# A helical minibinder against a COQ10 START domain protein

A tryptophan in a loop stands out among the phenylalanines and other nonpolar residues of this binding site. It belongs to the target, the coenzyme Q-binding protein COQ10 START domain-containing protein from Panagrolaimomorpha. The starting design is a 64-residue minibinder that meets the site with its first and third helices.

Target sequence: MIPRSKLITSSFRRLATQASPSPSSDRVMSYSERRLLGFSSEKMFSVVNNVAEYPKFVPWCRQADVKQISKNVQVAELQIGFPPISEHYTSRVTSLEPSVVRSVCTDGRVFNVLETTWRFGPGKPGDPNTTMLHFSLDFEFKSALHAYFAHMFFDQVVKTMVGAFLKRTEAIYGAPSFDHFVSKAEVLAYKH

Starting binder sequence: ESEVEKFYKKLLRKMKKFLSKDQYKEFKKEADDYLEEHPDDDDDEDNTYMFFFFLFLKFIRQVQ

Folding the sequences together gives this model.
Amino acid sequence: MIPRSKLITSSFRRLATQASPSPSSDRVMSYSERRLLGFSSEKMFSVVNNVAEYPKFVPWCRQADVKQISKNVQVAELQIGFPPISEHYTSRVTSLEPSVVRSVCTDGRVFNVLETTWRFGPGKPGDPNTTMLHFSLDFEFKSALHAYFAHMFFDQVVKTMVGAFLKRTEAIYGAPSFDHFVSKAEVLAYKH
Amino acid sequence: ESEVEKFYKKLLRKMKKFLSKDQYKEFKKEADDYLEEHPDDDDDEDNTYMFFFFLFLKFIRQVQ
């Protein structure tokens, strides 16, 4: 089990301790939220972990070639963008069924690391057709200037990414158990 | 003026400060071409933000 709850604590520790400025903090972009969803963790996990299917429902994913390395590890070669944009990325996806899917991607020209984490925990008490999503997105950019500009995109990027996977889950499994689009996501951390 | 248009104007101001004159012209042309092809659909707004994000990433890769 990989305890991803400590990522939030790490972000809060930086805010709380404010001991001295650090150049690395200017290059790091961290975002996390939680959101109650009307699907079970198993349904959400099955959609998020099925990286080979992303081109069918993720509009900016043009191709995904997946090699299964082990039970819980995939390496995906992704073609990302909208015409005329096409960029190649390699992503290492690790999972803990049915609760965690973590993706780590590198691009040595723009950022050192891009990490996404989908964590599915208990939803409504006594209701197995719900889950609490904890989603995080972390960039370590090569420069603070790039990180500063990138922050203007994060709300929209997260909204659009999560939305695409929710629509796919509905297409496969039917209507959610409640109208989870009425509830706003709760932003837990946003490090600028 | 829509939220996408406000966002686009802000993005252009930031990219103008960041990119060379020639890179900025190219950035703006690609963005304007995309907007002309996808002018006004709420479903297209989410894709428009993602397009801007990937266009941004494309051009910051070109800055040494």
């Amino acid at each position: 089990m990989i305890p991803r709850s400590k990522l939030i604590t790490s972000s809060f520790r930086r805010l709380a301790t404010q001991a001295s400025p650090s150049p690395s903090s200017d290059r790091v972009m961290s975002y996390s939220e939680r959101r109650l969803l009307g699907f079970s963790s198993e349904k959400m996990f099955s959609v998020v972990n099925n990286v080979a299917e992303y081109p069918k429902f993720v509009p900016w994913c043009r191709q995904a070639d997946v090699k299964q390395i082990s039970k819980n590890v995939q390496v995906a070669e992704l073609q990302i963008g909208f015409p005329p944009i096409s960029e190649h990325y390699t992503s290492r996806v690790t999972s803990l069924e049915p609760s965690v899917v973590r993706s780590v991607c590198t691009d040595g020209r723009v950022f050192n690391v891009l990490e996404t984490t989908w964590r599915f925990g208990p939803g409504k008490p006594g209701d197995p057709n719900t889950t609490m999503l904890h989603f995080s997105l972390d960039f370590e950019f090569k420069s603070a200037l790039h990180a500063y500009f990138a922050h203007m995109f994060f709300d929209q990027v997260v909204k659009t990414m999560v939305g695409a996977f929710l629509k796919r889950t509905e297409a496969i499994y039917g209507a959610p158990s409640f109208d989870h689009f009425v509830s706003k996501a709760e932003v837990l951390a946003y490090k600028h | 003026e829509s939220e996408v248009e406000k966002f686009y104007k802000k993005l252009l101001r930031k990219m103008k400060k960041f990119l060379s004159k020639d890179q900025y012209k190219e950035f703006k042309k690609e963005a304007d071409d995309y907007l002309e092809e996808h002018p006004d659909d709420d479903d297209d707004e989410d894709n428009t933000y993602m397009f801007f994000f990937f266009l941004f990433l494309k051009f910051i890769r070109q800055v040494q």

Every structure and every judgment about binding here is computed rather than measured. Each variant is made from the parent sequence, meaning the best binder so far, and compared with it. Mutations are always in the binder.

## The nonpolar face of helix 3

The first variant, Phe56→Met, replaces a ring that rests against target Phe149, Ala150 and Phe153. In this model, the mutation appears to leave the binder better at binding the target. Met56 keeps both phenylalanine contacts but loses Ala150. Among other adjustments, binder Met15 and Phe52 reach target Phe149 and Phe153, respectively, while binder Asp46 loses its salt bridge to target Lys159. A flexible side chain may let the surrounding rings settle together more easily. Met56 is carried forward.

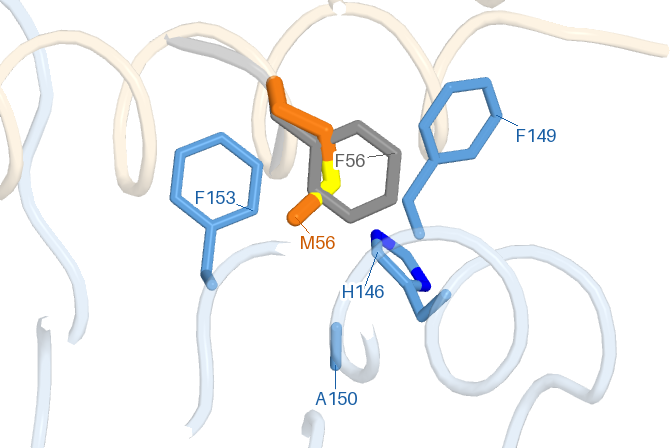
Phe56→Met near target Phe149, Ala150 and Phe153, with the old binder overlaid on the new pose, the old side chain gray, the new one orange and target residues blue. Here and below, any dashes link polar atoms that lie close in one sampled model; the text follows the consensus of the predictions, so the two can differ.

Phe51→Leu alters a residue that lies against Phe82 in a target loop. What it produces in the prediction is essentially unaltered binding. Leu51 meets the same phenylalanine, suggesting that this contact does not require a ring. The parent sequence keeps Phe51.

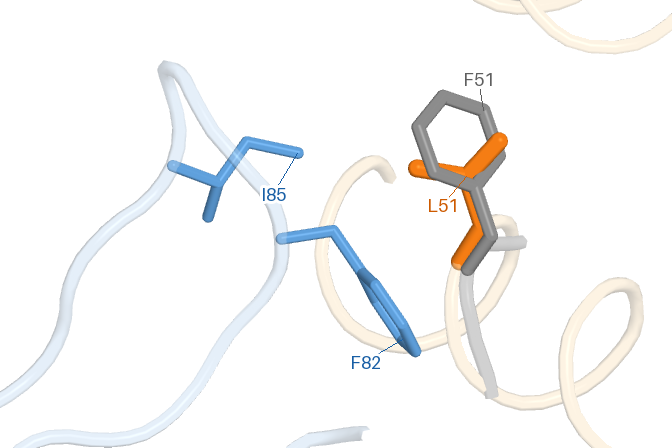
Phe51→Leu beside target Phe82 and Ile85.

## Helix 1 and the length of helix 3

Lys10→Glu + Asp46→Tyr changes a helix 1 residue touching target Met152 and an early helix 3 residue touching target Thr160. For this pair, the model expects binding to fall. Glu10 still touches Met152, while Tyr46 hydrogen-bonds to target Trp60 and lies against it, Thr160, Met161 and Ala164. The binder shifts, however, and despite further new contacts, its Lys14, Phe18 and Met50 part from target Phe149, Tyr148 and Phe82, respectively. Accommodating the tyrosine may disturb the wider fit, although the charge reversal could also contribute. Neither mutation is kept.

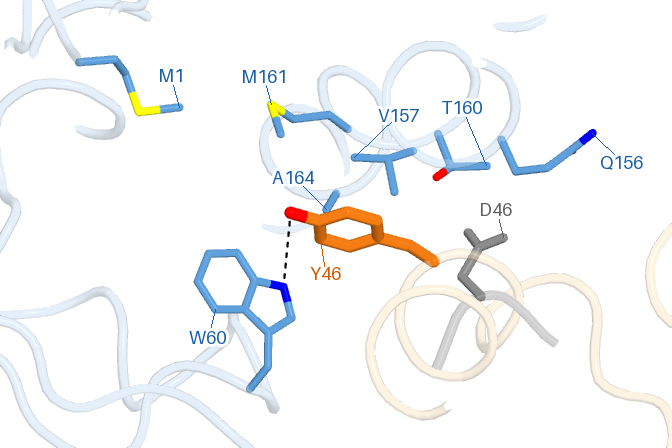
Asp46→Tyr near target Trp60, Thr160, Met161 and Ala164.

In Glu45→His + Leu57→Thr, both on helix 3, the glutamate has no stable target partner, whereas the leucine contacts target Phe141 and His146 and makes a backbone hydrogen bond to the latter. The modelled binder appears worse at binding the target. His45 also lacks a partner, and Thr57 only grazes target Glu87 and His146. Lost packing around the smaller, more polar threonine is the likely cause, though the mutations are not tested separately. The parent sequence stands.

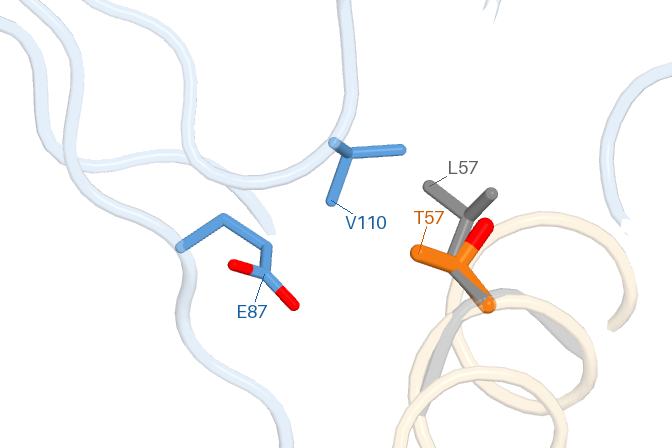
Leu57→Thr near target Glu87 and Val110, with the old binder overlaid on the new pose.

Glu45→Asp shortens that same unengaged side chain while preserving its charge. The computed result is about the same binding. Asp45 likewise makes no lasting contact with the target, which probably explains the indifference. Glu45 stays.

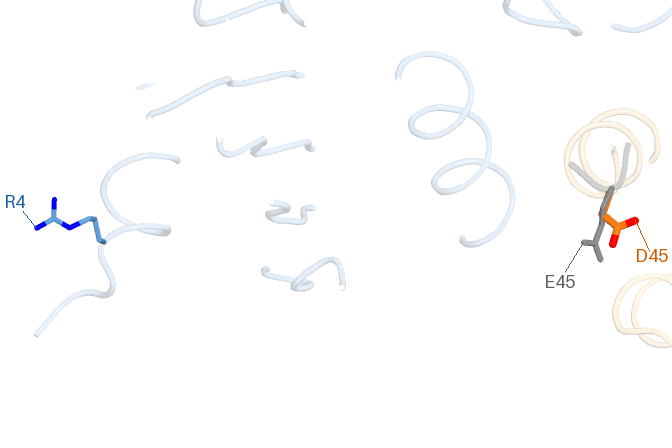
Glu45→Asp shown with target Arg4.

## Around target Phe141 and His146

Phe53→Tyr + Ile60→Leu changes two helix 3 residues. The phenylalanine sits against target Phe141, Phe153 and Val157, and the isoleucine against target Leu145, His146 and Phe149. The model expects binding to fall. Leu60 retains the isoleucine's partners, but Tyr53 keeps only Phe153. Binder Leu57 also loses its Phe141 contact and its hydrogen bond to His146. The added hydroxyl plausibly suits this nonpolar patch poorly, although an effect of Leu60 cannot be excluded. Both mutations are dropped.

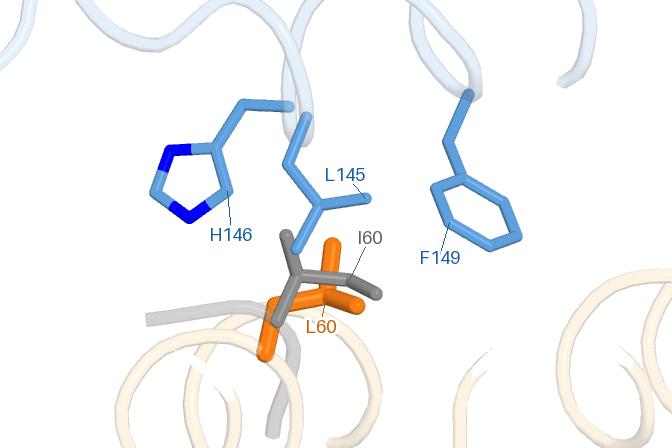
Ile60→Leu against target Leu145, His146 and Phe149.

Leu55→Met + Leu57→Ile replaces one helix 3 leucine touching target Ile85 and another touching target Phe141 and His146. In this model, the pair appears to improve binding. Met55 stays on Ile85. Ile57 preserves the leucine's contacts, including the backbone hydrogen bond, and adds target Glu87, while binder Asp46 regains its salt bridge to target Lys159. Isoleucine branches near the backbone as threonine does, but is larger and nonpolar, so it may fill this space better than either earlier residue. This variant alone cannot assign the credit. Both mutations enter the parent sequence.

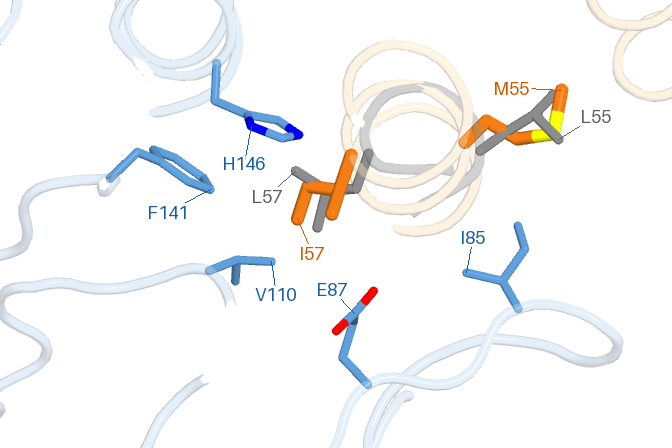
Leu55→Met + Leu57→Ile with target Ile85, Glu87, Val110, Phe141 and His146.

## Target Phe153 and the charged rim

Phe7→Thr + Arg61→His replaces a helix 1 ring lying on target Met152 and Phe153, along with a late helix 3 arginine lying against the similarly charged target Arg109. What the pair produces is weaker predicted binding. Thr7 scarcely reaches the ring's former partners, and His61 only brushes target His146. Losing the ring's nonpolar cover probably outweighs any relief of charge repulsion, but the two effects are not separated. Neither mutation is retained.

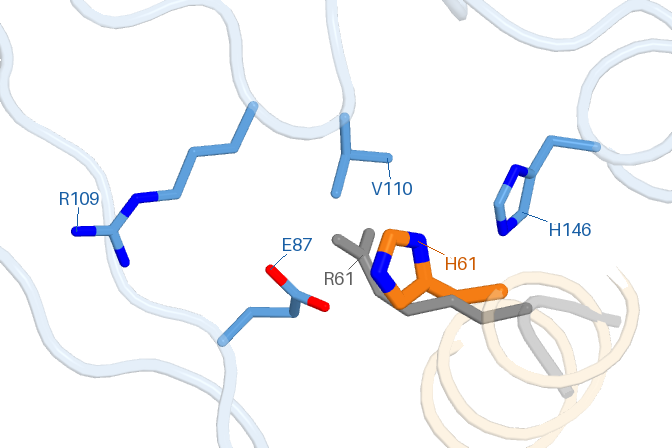
Arg61→His near target Glu87, Arg109, Val110 and His146.

Phe52→Trp enlarges a helix 3 ring that touches target Phe153. For this mutation, the model expects binding to rise. Trp52 has the same partner, and binder Lys14 gains a contact with target Tyr148. The broader indole may cover Phe153 more fully, though the contacts change too little to establish why it helps. Trp52 joins the parent sequence.

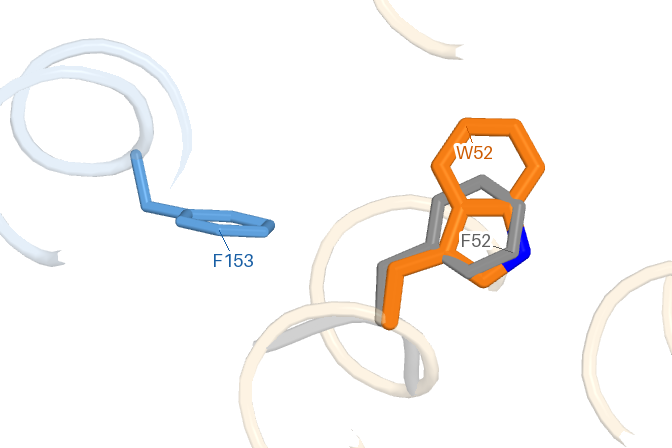
Phe52→Trp beside target Phe153.

Ile60→Val + Arg61→Glu acts near the end of helix 3. The isoleucine touches target Leu145, His146 and Phe149, and the arginine now forms a salt bridge with target Glu87 and leans on His146. The modelled binder appears no better or worse at binding. Val60 keeps the same partners, while Glu61 pairs with target Arg109 but lies near the negative Glu87. Because this rim offers both charges, reversing the binder's charge may simply exchange one salt bridge for another. The parent sequence is unchanged.

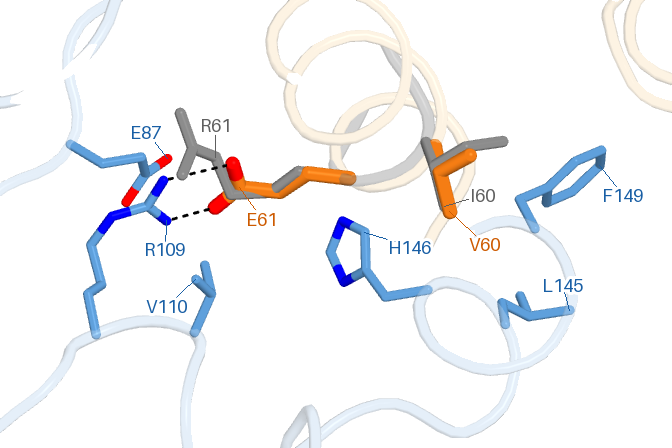
Ile60→Val + Arg61→Glu with target Glu87, Arg109, Leu145, His146 and Phe149.

## Target Trp60 and the stretch from Ile80 to Glu87

Phe54→Asn replaces a ring in the middle of helix 3 that nestles among target Trp60, Ile80, Gly81, Phe82 and Ile85. It produces far weaker predicted binding. Asn54 contacts only Phe82, hydrogen-bonding to its backbone. The salt bridges from binder Asp43 and Asp46 to target Lys167 and Lys159 also disappear. A hydrogen bond apparently cannot compensate for leaving a nonpolar pocket largely empty. Phe54 stays.

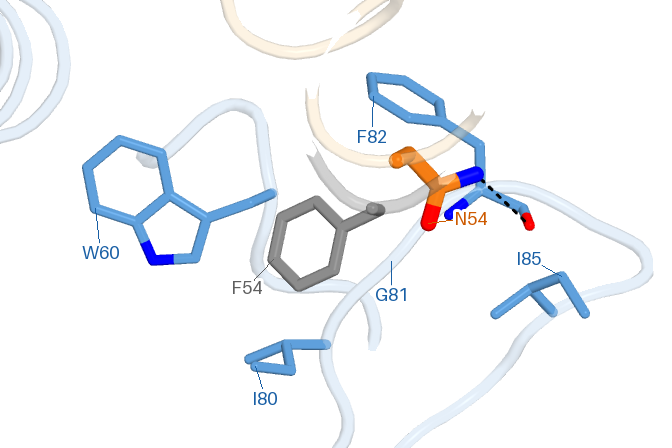
Phe54→Asn among target Trp60, Ile80, Gly81, Phe82 and Ile85.

Met55→Leu restores the starting residue at a position touching target Ile85. The model expects binding to hold. Leucine makes the same contact, which suggests that the earlier gain from Leu55→Met + Leu57→Ile comes mainly from Ile57. The parent sequence retains Met55.

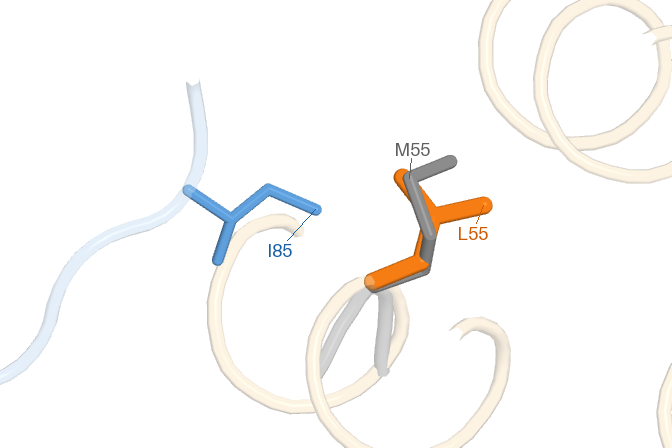
Met55→Leu beside target Ile85.

Arg61→Asn puts a neutral amide in place of the side chain that pairs with target Glu87 and touches target His146. In this model, binding appears about as good as before. Asn61 hydrogen-bonds to both residues, and these bonds may stand in for the salt bridge. Arg61 remains.

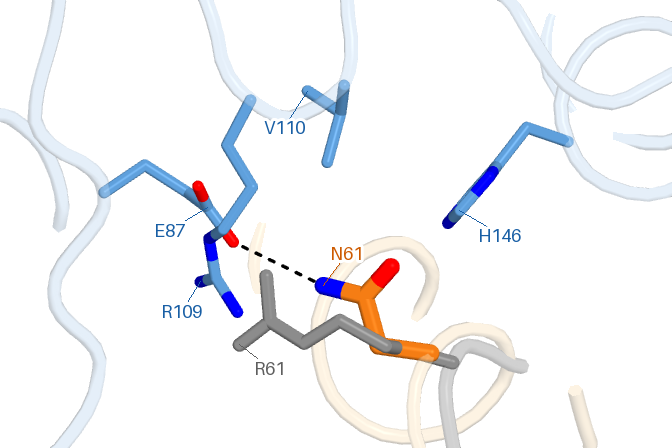
Arg61→Asn near target Glu87, Arg109, Val110 and His146.

Phe54→Leu exchanges the ring that spans target Trp60, Ile80, Gly81, Phe82 and Ile85 for a smaller nonpolar group. What it produces is weaker computed binding, though the loss is less severe than with asparagine. Leu54 keeps the other pocket contacts but loses Trp60, and new contacts from binder Glu30 and Tyr34 to target Pro84 and Phe82 do not make up the difference. The pocket seems to reward reach as well as nonpolar character. Phe54 is again retained.

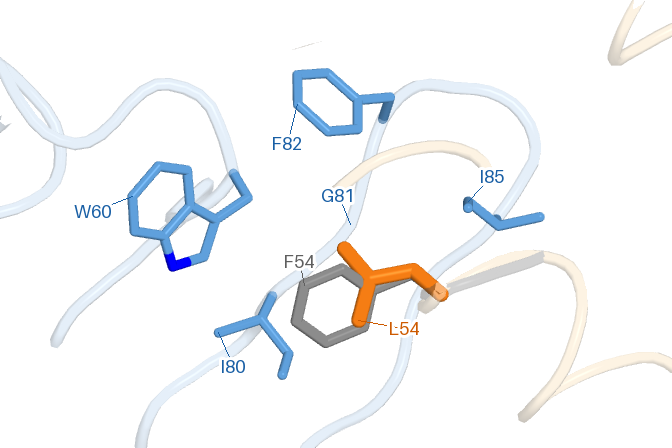
Phe54→Leu among target Trp60, Ile80, Gly81, Phe82 and Ile85, with the old binder overlaid on the new pose.

## The middle of helix 1

Leu11→Pro changes a helix 1 residue resting on target Met152 and Phe153. The model expects binding to fall sharply. It finds no reliable placement for the binder, so there are no new contacts to interpret. Proline lacks the backbone amide hydrogen used in helical bonding and probably distorts helix 1, besides removing the leucine's packing. The mutation is discarded.

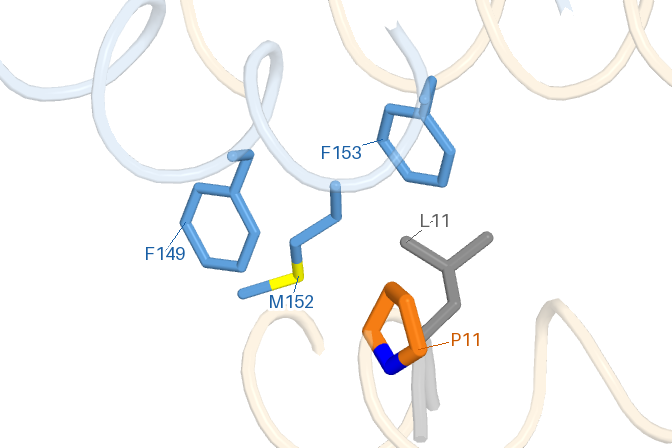
Leu11→Pro shown with target Phe149, Met152 and Phe153.

## The whole interface

The best design overall carries Phe52→Trp + Leu55→Met + Phe56→Met + Leu57→Ile. It is predicted to bind far better than the starting design, and its interface is modelled with confidence.

Final binder sequence: ESEVEKFYKKLLRKMKKFLSKDQYKEFKKEADDYLEEHPDDDDDEDNTYMFWFFMMIKFIRQVQ

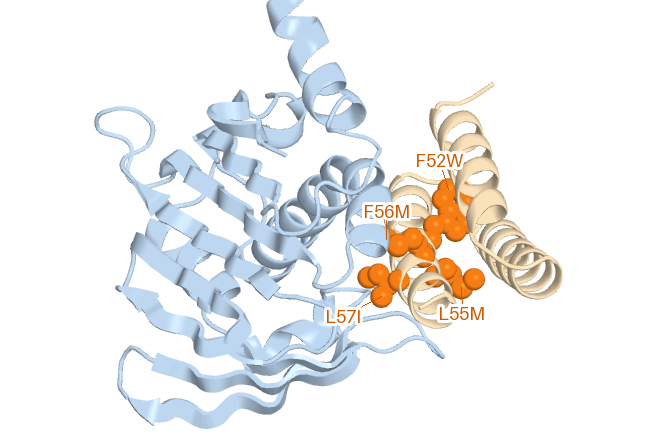
The final complex, with the target pale blue, the binder pale orange and the side chains that differ from the start as orange spheres.

The predictions favor two intact helices presenting a broad nonpolar face. On helix 3, they prefer phenylalanine at position 54, reaching target Trp60, and isoleucine at 57, beside target Phe141 and His146. Around target Phe153, they favor a broad tryptophan at binder position 52 and a flexible methionine at 56, with Leu11 contributing from helix 1. Binder Phe7 and Phe53 also seem worth keeping, although that evidence comes from paired mutations.

Other binder positions allow more choice in the model: phenylalanine or leucine at 51, leucine or methionine at 55, either acidic residue at 45, and arginine or asparagine at 61. Val60 and Glu61 are tolerated together. The predictions argue against a smaller or polar residue at 54, against proline at 11 and, less certainly, against polar groups at 7, 53 and 57 or the combination of Glu10 and Tyr46. Overall, they favor preserving the nonpolar fit over gaining hydrogen bonds at its expense.